The target was the PTS system lactose-specific EIIA component from bacteria.

Target sequence: MNDQNTLNESEDQDPEMVSFGLIAQAGAARSMAFEALKAAKQGDFIHAEELLKQADSSILEAHHIQTSLLSKEARGEHTKVDVILVHAQDHLMTAILAKELIAEMVELYKKLDASA

Starting binder sequence: SEEEIKKEIKKHIRKFRKEFIKILKELAEQAGEEDKIRIYELIDRVIEAVSNMEKFVDEFFEEQQ

Here is the predicted structure of the unmutated complex.
Amino acid sequence: MNDQNTLNESEDQDPEMVSFGLIAQAGAARSMAFEALKAAKQGDFIHAEELLKQADSSILEAHHIQTSLLSKEARGEHTKVDVILVHAQDHLMTAILAKELIAEMVELYKKLDASA
Amino acid sequence: SEEEIKKEIKKHIRKFRKEFIKILKELAEQAGEEDKIRIYELIDRVIEAVSNMEKFVDEFFEEQQ
């Protein structure tokens, strides 16, 4: 008799914990993208590209978390803290946009460096 | 409260817009004319994205009333 198997089954299903995981992955992606921008400003484009790849990995993980939450909503498994989820979505969208913009800026810094 | 969270999200989105426009304008000062055109396209992209995020947030919190 062990009705407490829910700890093993539910460790990733607490909406607040899942939302914090999404925010953490989005924050990591944004941080790495800004470090890539710093590296590009210094002319270290190899490091900038490595950081952009790492940011992509964090965005992919955040996307998986988001997809899991959306699949629950579609099946009627309501996320009880919809307001926290909207906040987490804000962090994911801004992280994705930050990475995309910074990737474009890295290419522009490469062009500027080649002209110097 | 929901109102406080709404304000925090809008503050974050607006801070994001302000920071990226500043960075992009600084890059534009260094760029040649063709690259300036591209940079202002990126600025427009930031403005549009933030506007769309603000609309989504407003609509979400209207549905909670």

All structures and binding effects here were computed, not measured, and may be mistaken.

## Candidate 1: F20M and L27F

Both swaps were in helix 1 of the starting binder, which served as the first template (the best design so far). F20 lay against target F34, A98, L101, I102 and M105, and L27 against target M105, L108 and Y109. This pair was predicted to bind far more loosely, with no reliable placement on the target. Either swap could have disturbed the fit along this hydrophobic stretch.

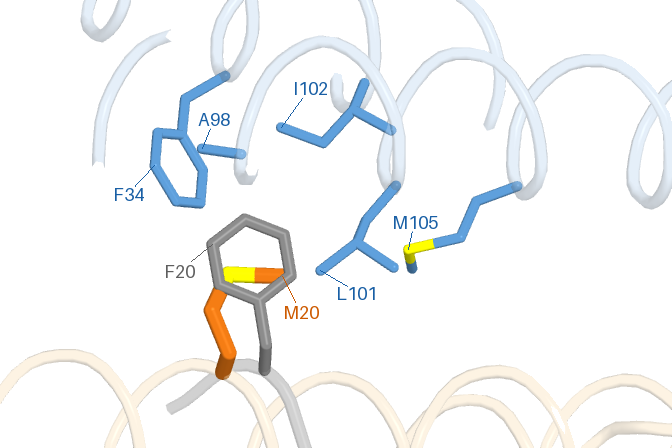
F20M beside target F34, A98, L101, I102 and M105, with the old side chain gray, the new one orange and target residues blue. Here and below, any dashes link polar atoms that lie close in one sampled model; the text follows the consensus of the predictions, so the two can differ.

## Candidate 2: I5L and F56Y

Binder I5 rested on target V83, while F56 in helix 2 grazed target V86. Taken together, the swaps were expected to weaken binding. L5 still met V83, and Y56 formed a hydrogen bond to target Q89. That bond may not have repaid the cost of taking a hydroxyl out of water, or leucine may have fitted less well.

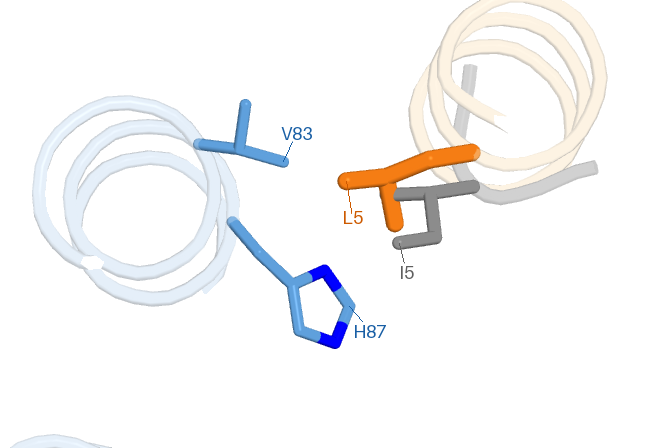
I5L with target V83 and H87.

## Candidate 3: E8L and F16Y

In helix 1, E8 only brushed target H87, whereas F16 sat on target T94, L97 and A98. The computed result was much weaker binding, and no dependable complex emerged. A hydroxyl in the largely nonpolar site of F16 was a plausible cause, though this pair could not separate the swaps.

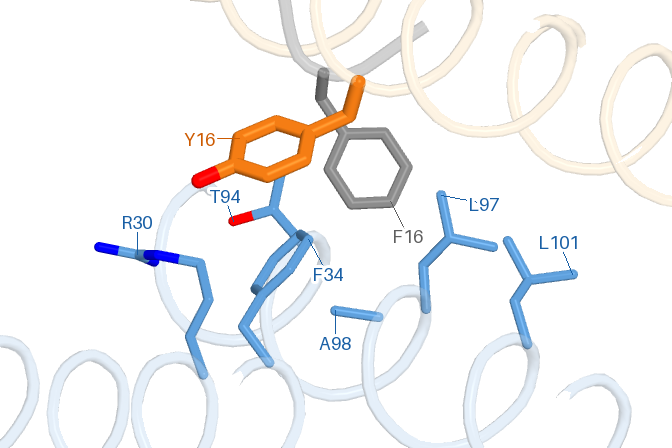
F16Y among target R30, F34, T94, L97, A98 and L101.

## Candidate 4: E2Y and I23F

Binder E2 touched target V83, and I23 touched target L37 and M105. Predicted binding after these swaps was essentially unchanged. Y2 stayed on V83, and F23 met target F34 and L37. Binder E26 gained a salt bridge to target K41, while F20 lost M105. The larger rings seemed to redistribute contacts without benefit, and the template stayed.

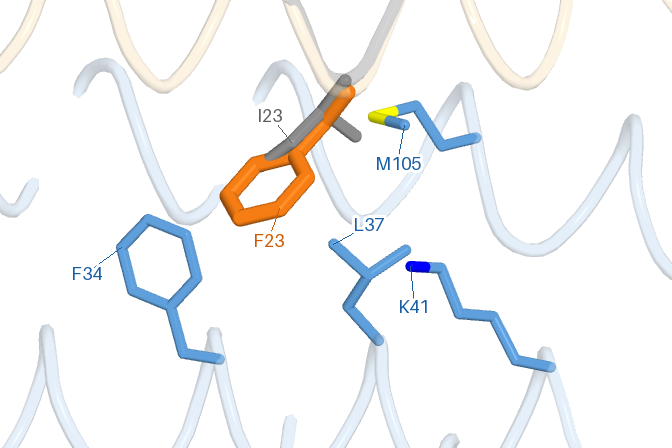
I23F near target F34, L37, K41 and M105.

## Candidate 5: M53I

M53, in the binder's helix 2, leaned on target T94. With isoleucine there, the binder was modelled to hold more loosely. I53 hardly reached T94, and binder H12 lost its packing against target D90, although F56 settled onto target V86. The shorter, branched side chain probably lacked methionine's reach.

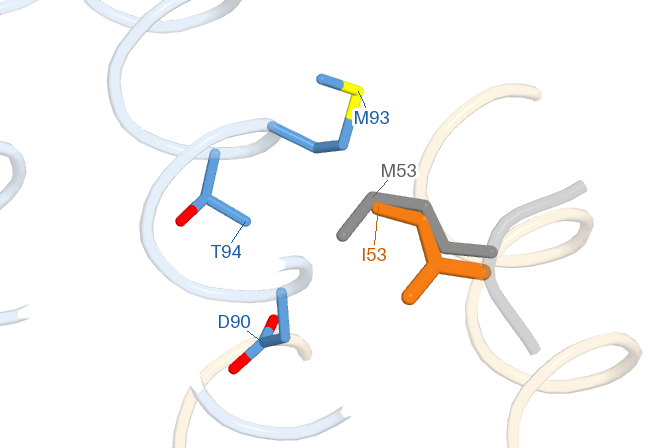
M53I facing target D90, M93 and T94.

## Candidate 6: L27V and Q30E

Late in helix 1, L27 contacted target M105, L108 and Y109, and Q30 skimmed target Y109 and L112. The variant was expected to bind far less tightly than the template, and its position on the target was uncertain. Valine may have underfilled the leucine's site, or the new charge may have suited its nonpolar neighbours poorly.

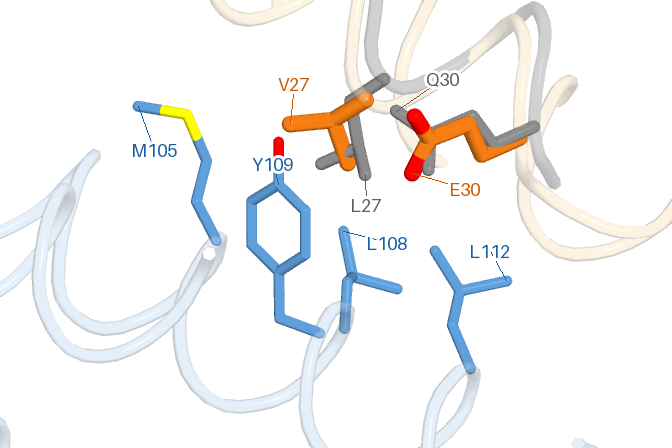
L27V and Q30E overlaid on the template's pose, with target M105, L108, Y109 and L112.

## Candidate 7: F16Y

This candidate changed only binder F16, the ring on target T94, L97 and A98. Computation gave much weaker binding, again without a trustworthy pose. The added hydroxyl was thus enough to account for candidate 3. It likely crowded the site or was buried without a hydrogen-bond partner.

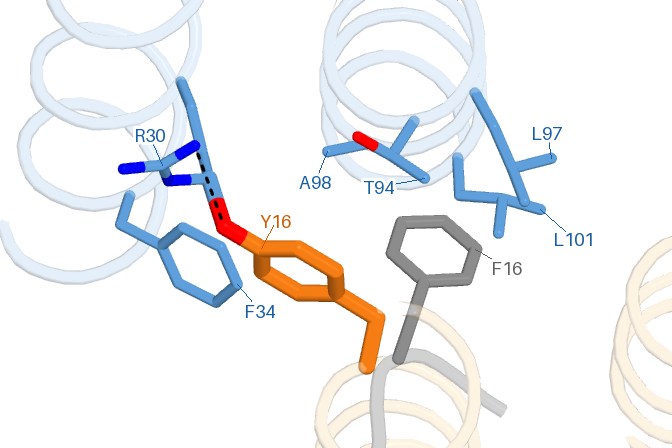
F16Y with target R30, F34, T94, L97, A98 and L101.

## Candidate 8: D35Y

D35 in helix 2 lay against target L108 and K111 and formed a salt bridge with the lysine. Predicted binding fell after the swap. Y35 touched target K111 and L112, and binder R38 picked up L108. The new packing apparently did not replace the charge pairing.

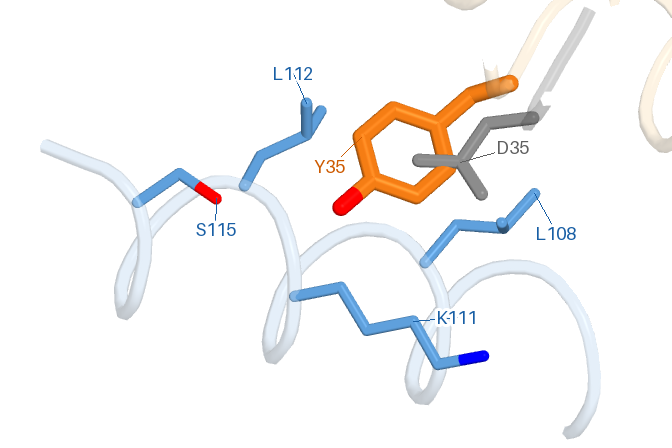
D35Y near target L108, K111, L112 and S115.

## Candidate 9: E2L and I23N

Binder E2 sat against target V83, and I23 against target L37 and M105. With both swaps, the binder was predicted to bind far more tightly, and this candidate became the template.

L2 made only light contact with V83, while N23 kept L37 and hydrogen-bonded to target K41. Binder E19 gained target F34, E26 formed a salt bridge with K41, and F56 gained target V86. Binder I9 lost V86, and H12 stopped packing against target D90. A polar amide plausibly suited the edge beside K41, but neither swap was tested alone. The E26 bridge had also appeared in candidate 4 without a gain.

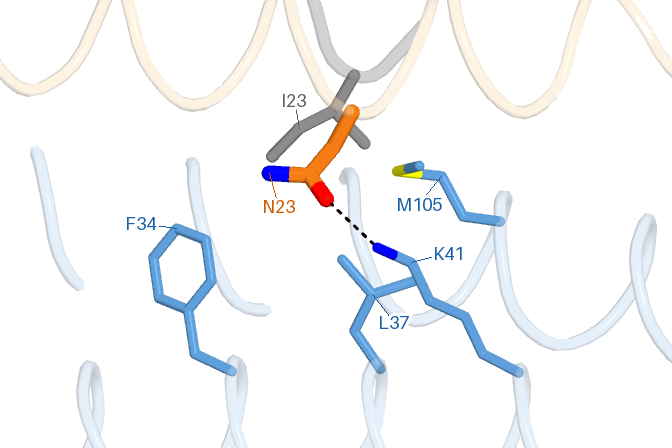
I23N beside target F34, L37, K41 and M105.

## Candidate 10: H12E and Q30K

In the new template, H12 hydrogen-bonded to target D90 and T94, and Q30 rested on target L112. The pair was expected to bind about as tightly as the template and was not kept. E12 hydrogen-bonded to target H91 but sat close to the like charge of D90, and K30 stayed on L112. Binder F16 gained target R30 and F34, and R45 gained target L101, perhaps offsetting the repulsion.

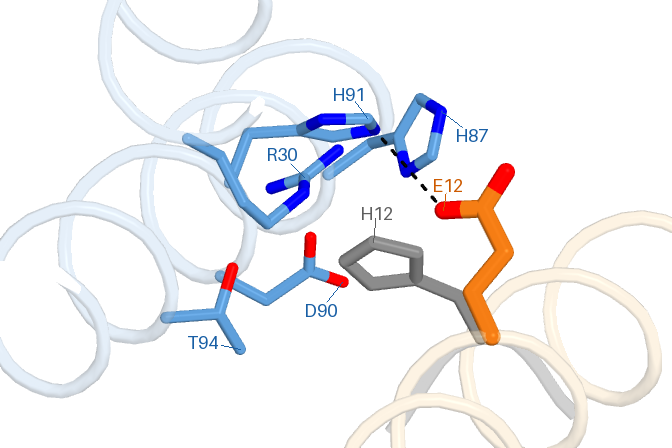
H12E with target R30, H87, D90, H91 and T94.

## Candidate 11: A31E and R38Q

A31, in the binder's loop, lightly touched target L112, and R38 in helix 2 formed a salt bridge with target E104. Computed binding was much weaker, with no convincing placement. Both swaps made the binder more negative, which may have been unfavorable near E104, but their effects could not be separated.

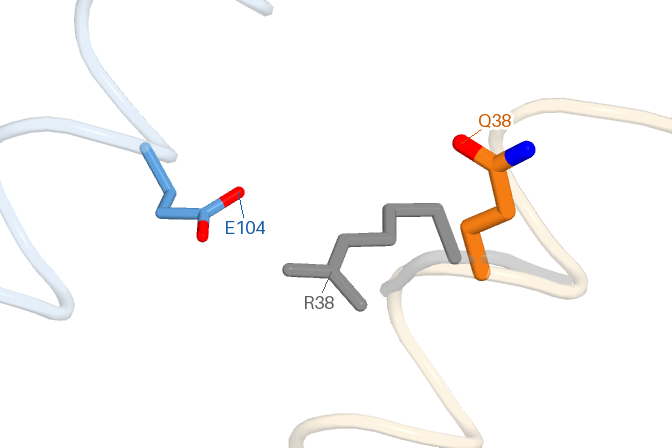
R38Q overlaid on the template's pose, with target E104.

## Candidate 12: L24F and A28R

In helix 1, L24 touched target M105, while A28 had no lasting target contact. Modelled binding stayed about level, and the template was retained. F24 reached target L101 as well as M105, and R28 made no lasting contact. Binder N23 gained M105 but L42 lost L101, suggesting that the ring mostly took over existing packing.

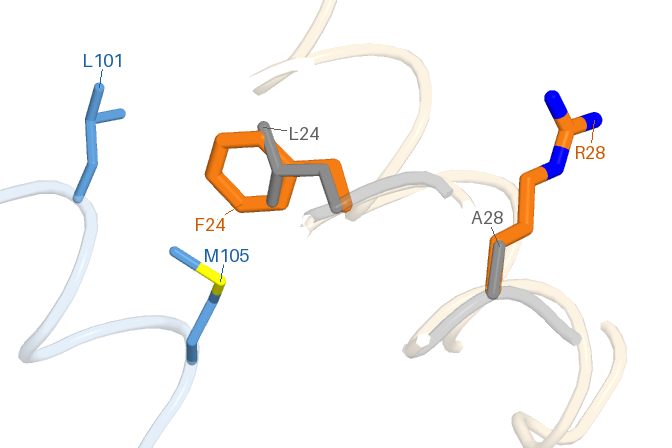
L24F and A28R with target L101 and M105.

## Candidate 13: R38K and F60K

In helix 2, R38 paired with target E104, and F60 covered target D82, V83 and V86. The double variant was predicted to bind much like the template and was set aside. K38 only grazed target E104 and L108, and K60 kept just V86. Binder R45 switched its salt bridge from target E100 to E104, L2 settled onto V83, and F56 lost V86. Neighbouring binder residues may have covered for the lost contacts.

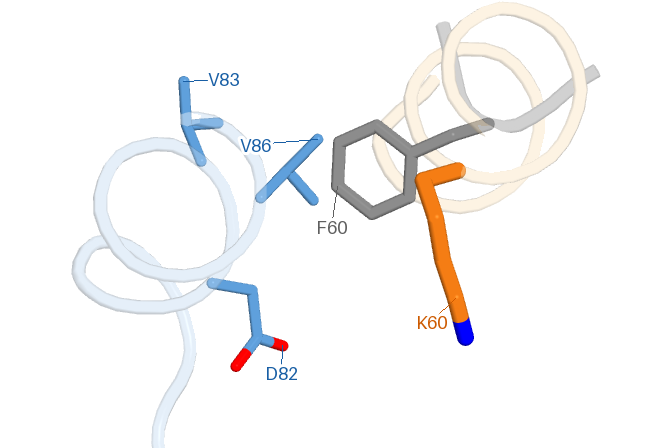
F60K next to target D82, V83 and V86.

## Candidate 14: F60S

Here only binder F60, on target D82, V83 and V86, was replaced. Taken alone, this swap was expected to loosen binding. S60 retained only V86, as K60 had, so the contacts did not explain the difference. Lysine's longer chain may have shielded the surface better, though it had come with a second swap.

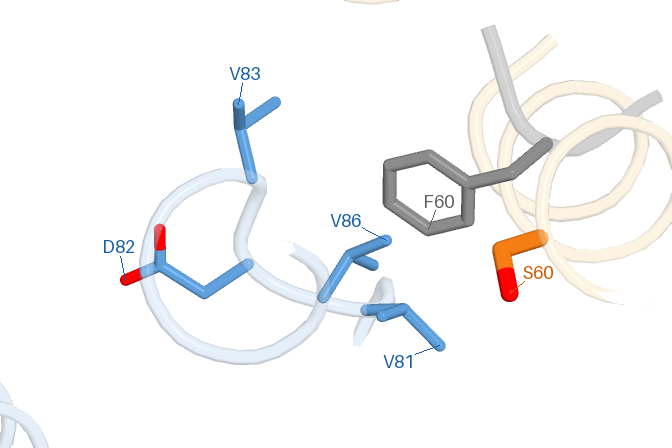
F60S with target V81, D82, V83 and V86.

## Candidate 15: E54D

E54 in helix 2 had no persistent contact with the target. Computed binding was about the same, and the swap was dropped. D54 also stayed clear of the target, while binder L2 gained target V83 and E19 lost target F34. Shortening an acid away from the interface seemed to matter little.

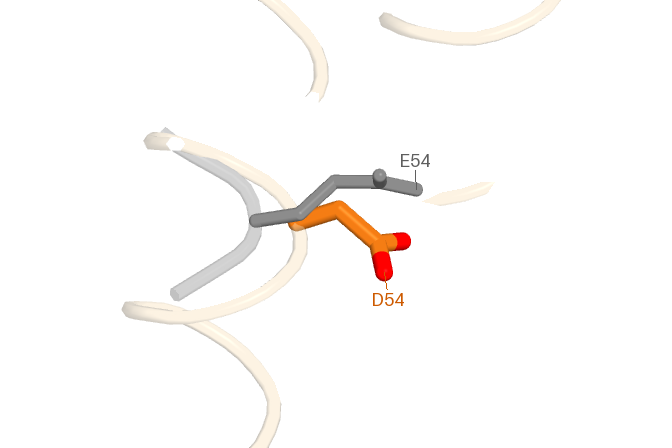
E54D, with no target residue close enough to be drawn.

## Candidate 16: F16V

Binder F16 spanned target T94, L97 and A98. Binding after the swap was predicted to be weaker. V16 reached only T94, although binder F20 and A49 moved onto L97 and I13 onto target D90. Considering tyrosine's result too, this site appeared to favor a large, wholly nonpolar side chain.

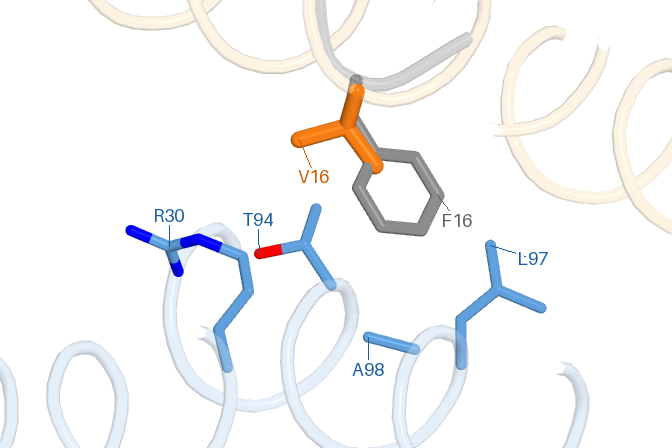
F16V near target R30, T94, L97 and A98.

## Candidate 17: A49S

A49 in helix 2 just brushed target L97. With serine there, the binder was modelled to hold about as well, and the template stayed. S49 made the same faint contact, so this marginal position probably had room for a small hydroxyl.

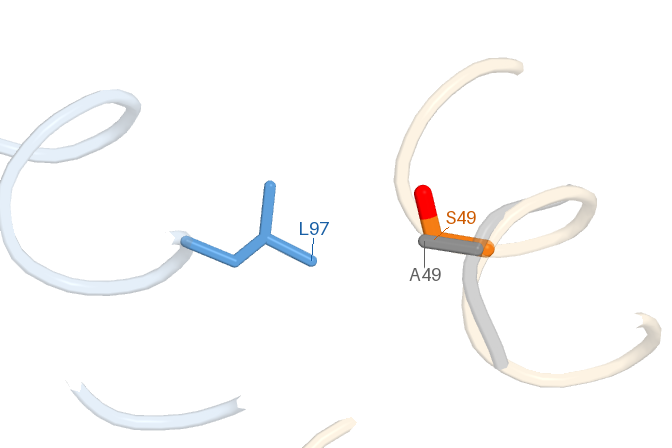
A49S beside target L97.

## Candidate 18: F20M

In the template, binder F20 lay against target F34, A98, L101 and I102. On its own, F20M was expected to bind more tightly, and it was carried into the template.

M20 kept the same partners. Binder R45 gained a salt bridge to target E104, while L42 and V46 lost L101. The contacts did not clearly explain the gain, though flexible methionine may have fitted the hydrophobic site with less strain. The result cast suspicion on L27F in candidate 1, but that template had also differed at positions 2 and 23.

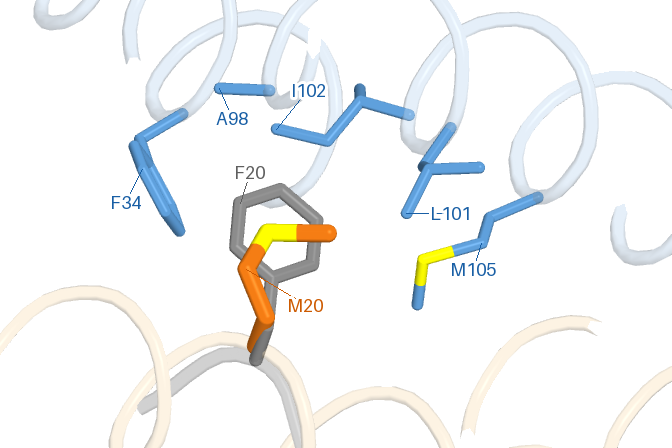
F20M among target F34, A98, L101, I102 and M105.

## Candidate 19: H12Y and F56Y

Binder H12 hydrogen-bonded to target D90 and touched H91, and F56 rested on target V86. Computed binding was about equal to the template's, so neither swap was kept. Y12 lay against target H91 and T94 and hydrogen-bonded to both, while Y56 stayed on V86. Position 12 seemed able to trade one polar partner for others.

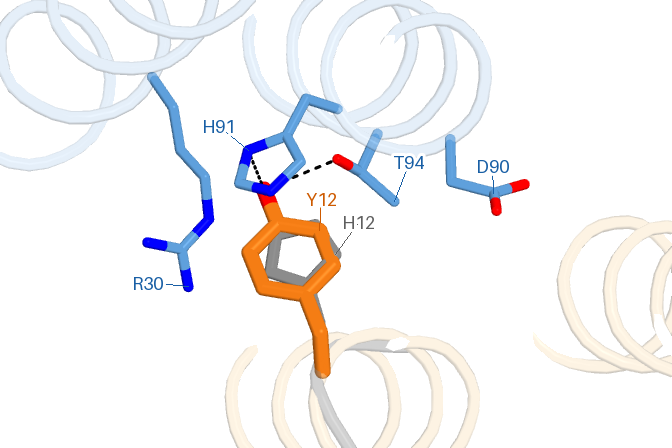
H12Y with target R30, D90, H91 and T94.

## What the predictions favored

The best design was candidate 18, carrying E2L, F20M and I23N. It was predicted to bind far more tightly than the starting binder, with a confidently modelled interface.

Final binder sequence: SLEEIKKEIKKHIRKFRKEMIKNLKELAEQAGEEDKIRIYELIDRVIEAVSNMEKFVDEFFEEQQ

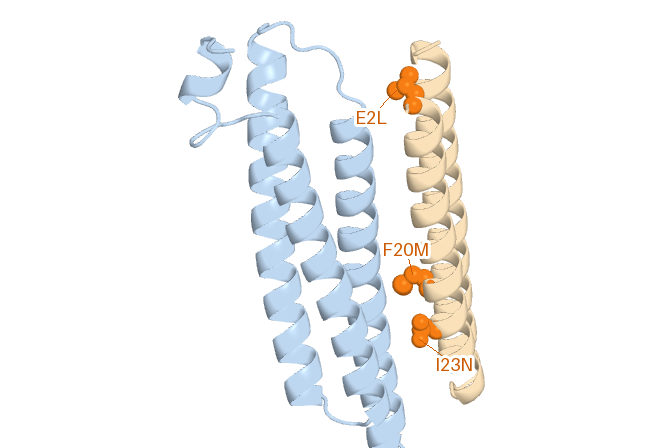
The final complex, with the target pale blue, the binder pale orange and side chains that differ from the start as orange spheres.

The predictions favored a nonpolar core along binder helix 1: phenylalanine at 16 on target T94, L97 and A98, methionine at 20 on target F34, A98, L101 and I102, and leucine at 27 on target M105, L108 and Y109. In helix 2, they favored methionine's reach at 53 and a long or bulky side chain at 60, near target V83 and V86.

Around that core, they favored polar partners for the target's charges: binder N23 (introduced together with L2) and E26 at target K41, binder D35 at target K111, and a basic residue at 38 or 45 near target E104. Binder position 12 accepted several hydrogen-bonding side chains in paired swaps, and positions 49 and 54 tolerated small changes.

The changes to avoid were a hydroxyl or a small side chain at 16, isoleucine at 53, serine at 60 and tyrosine in place of the acid at 35. Both replacements of L27, and A31E with R38Q, brought large predicted losses, though only as parts of paired swaps.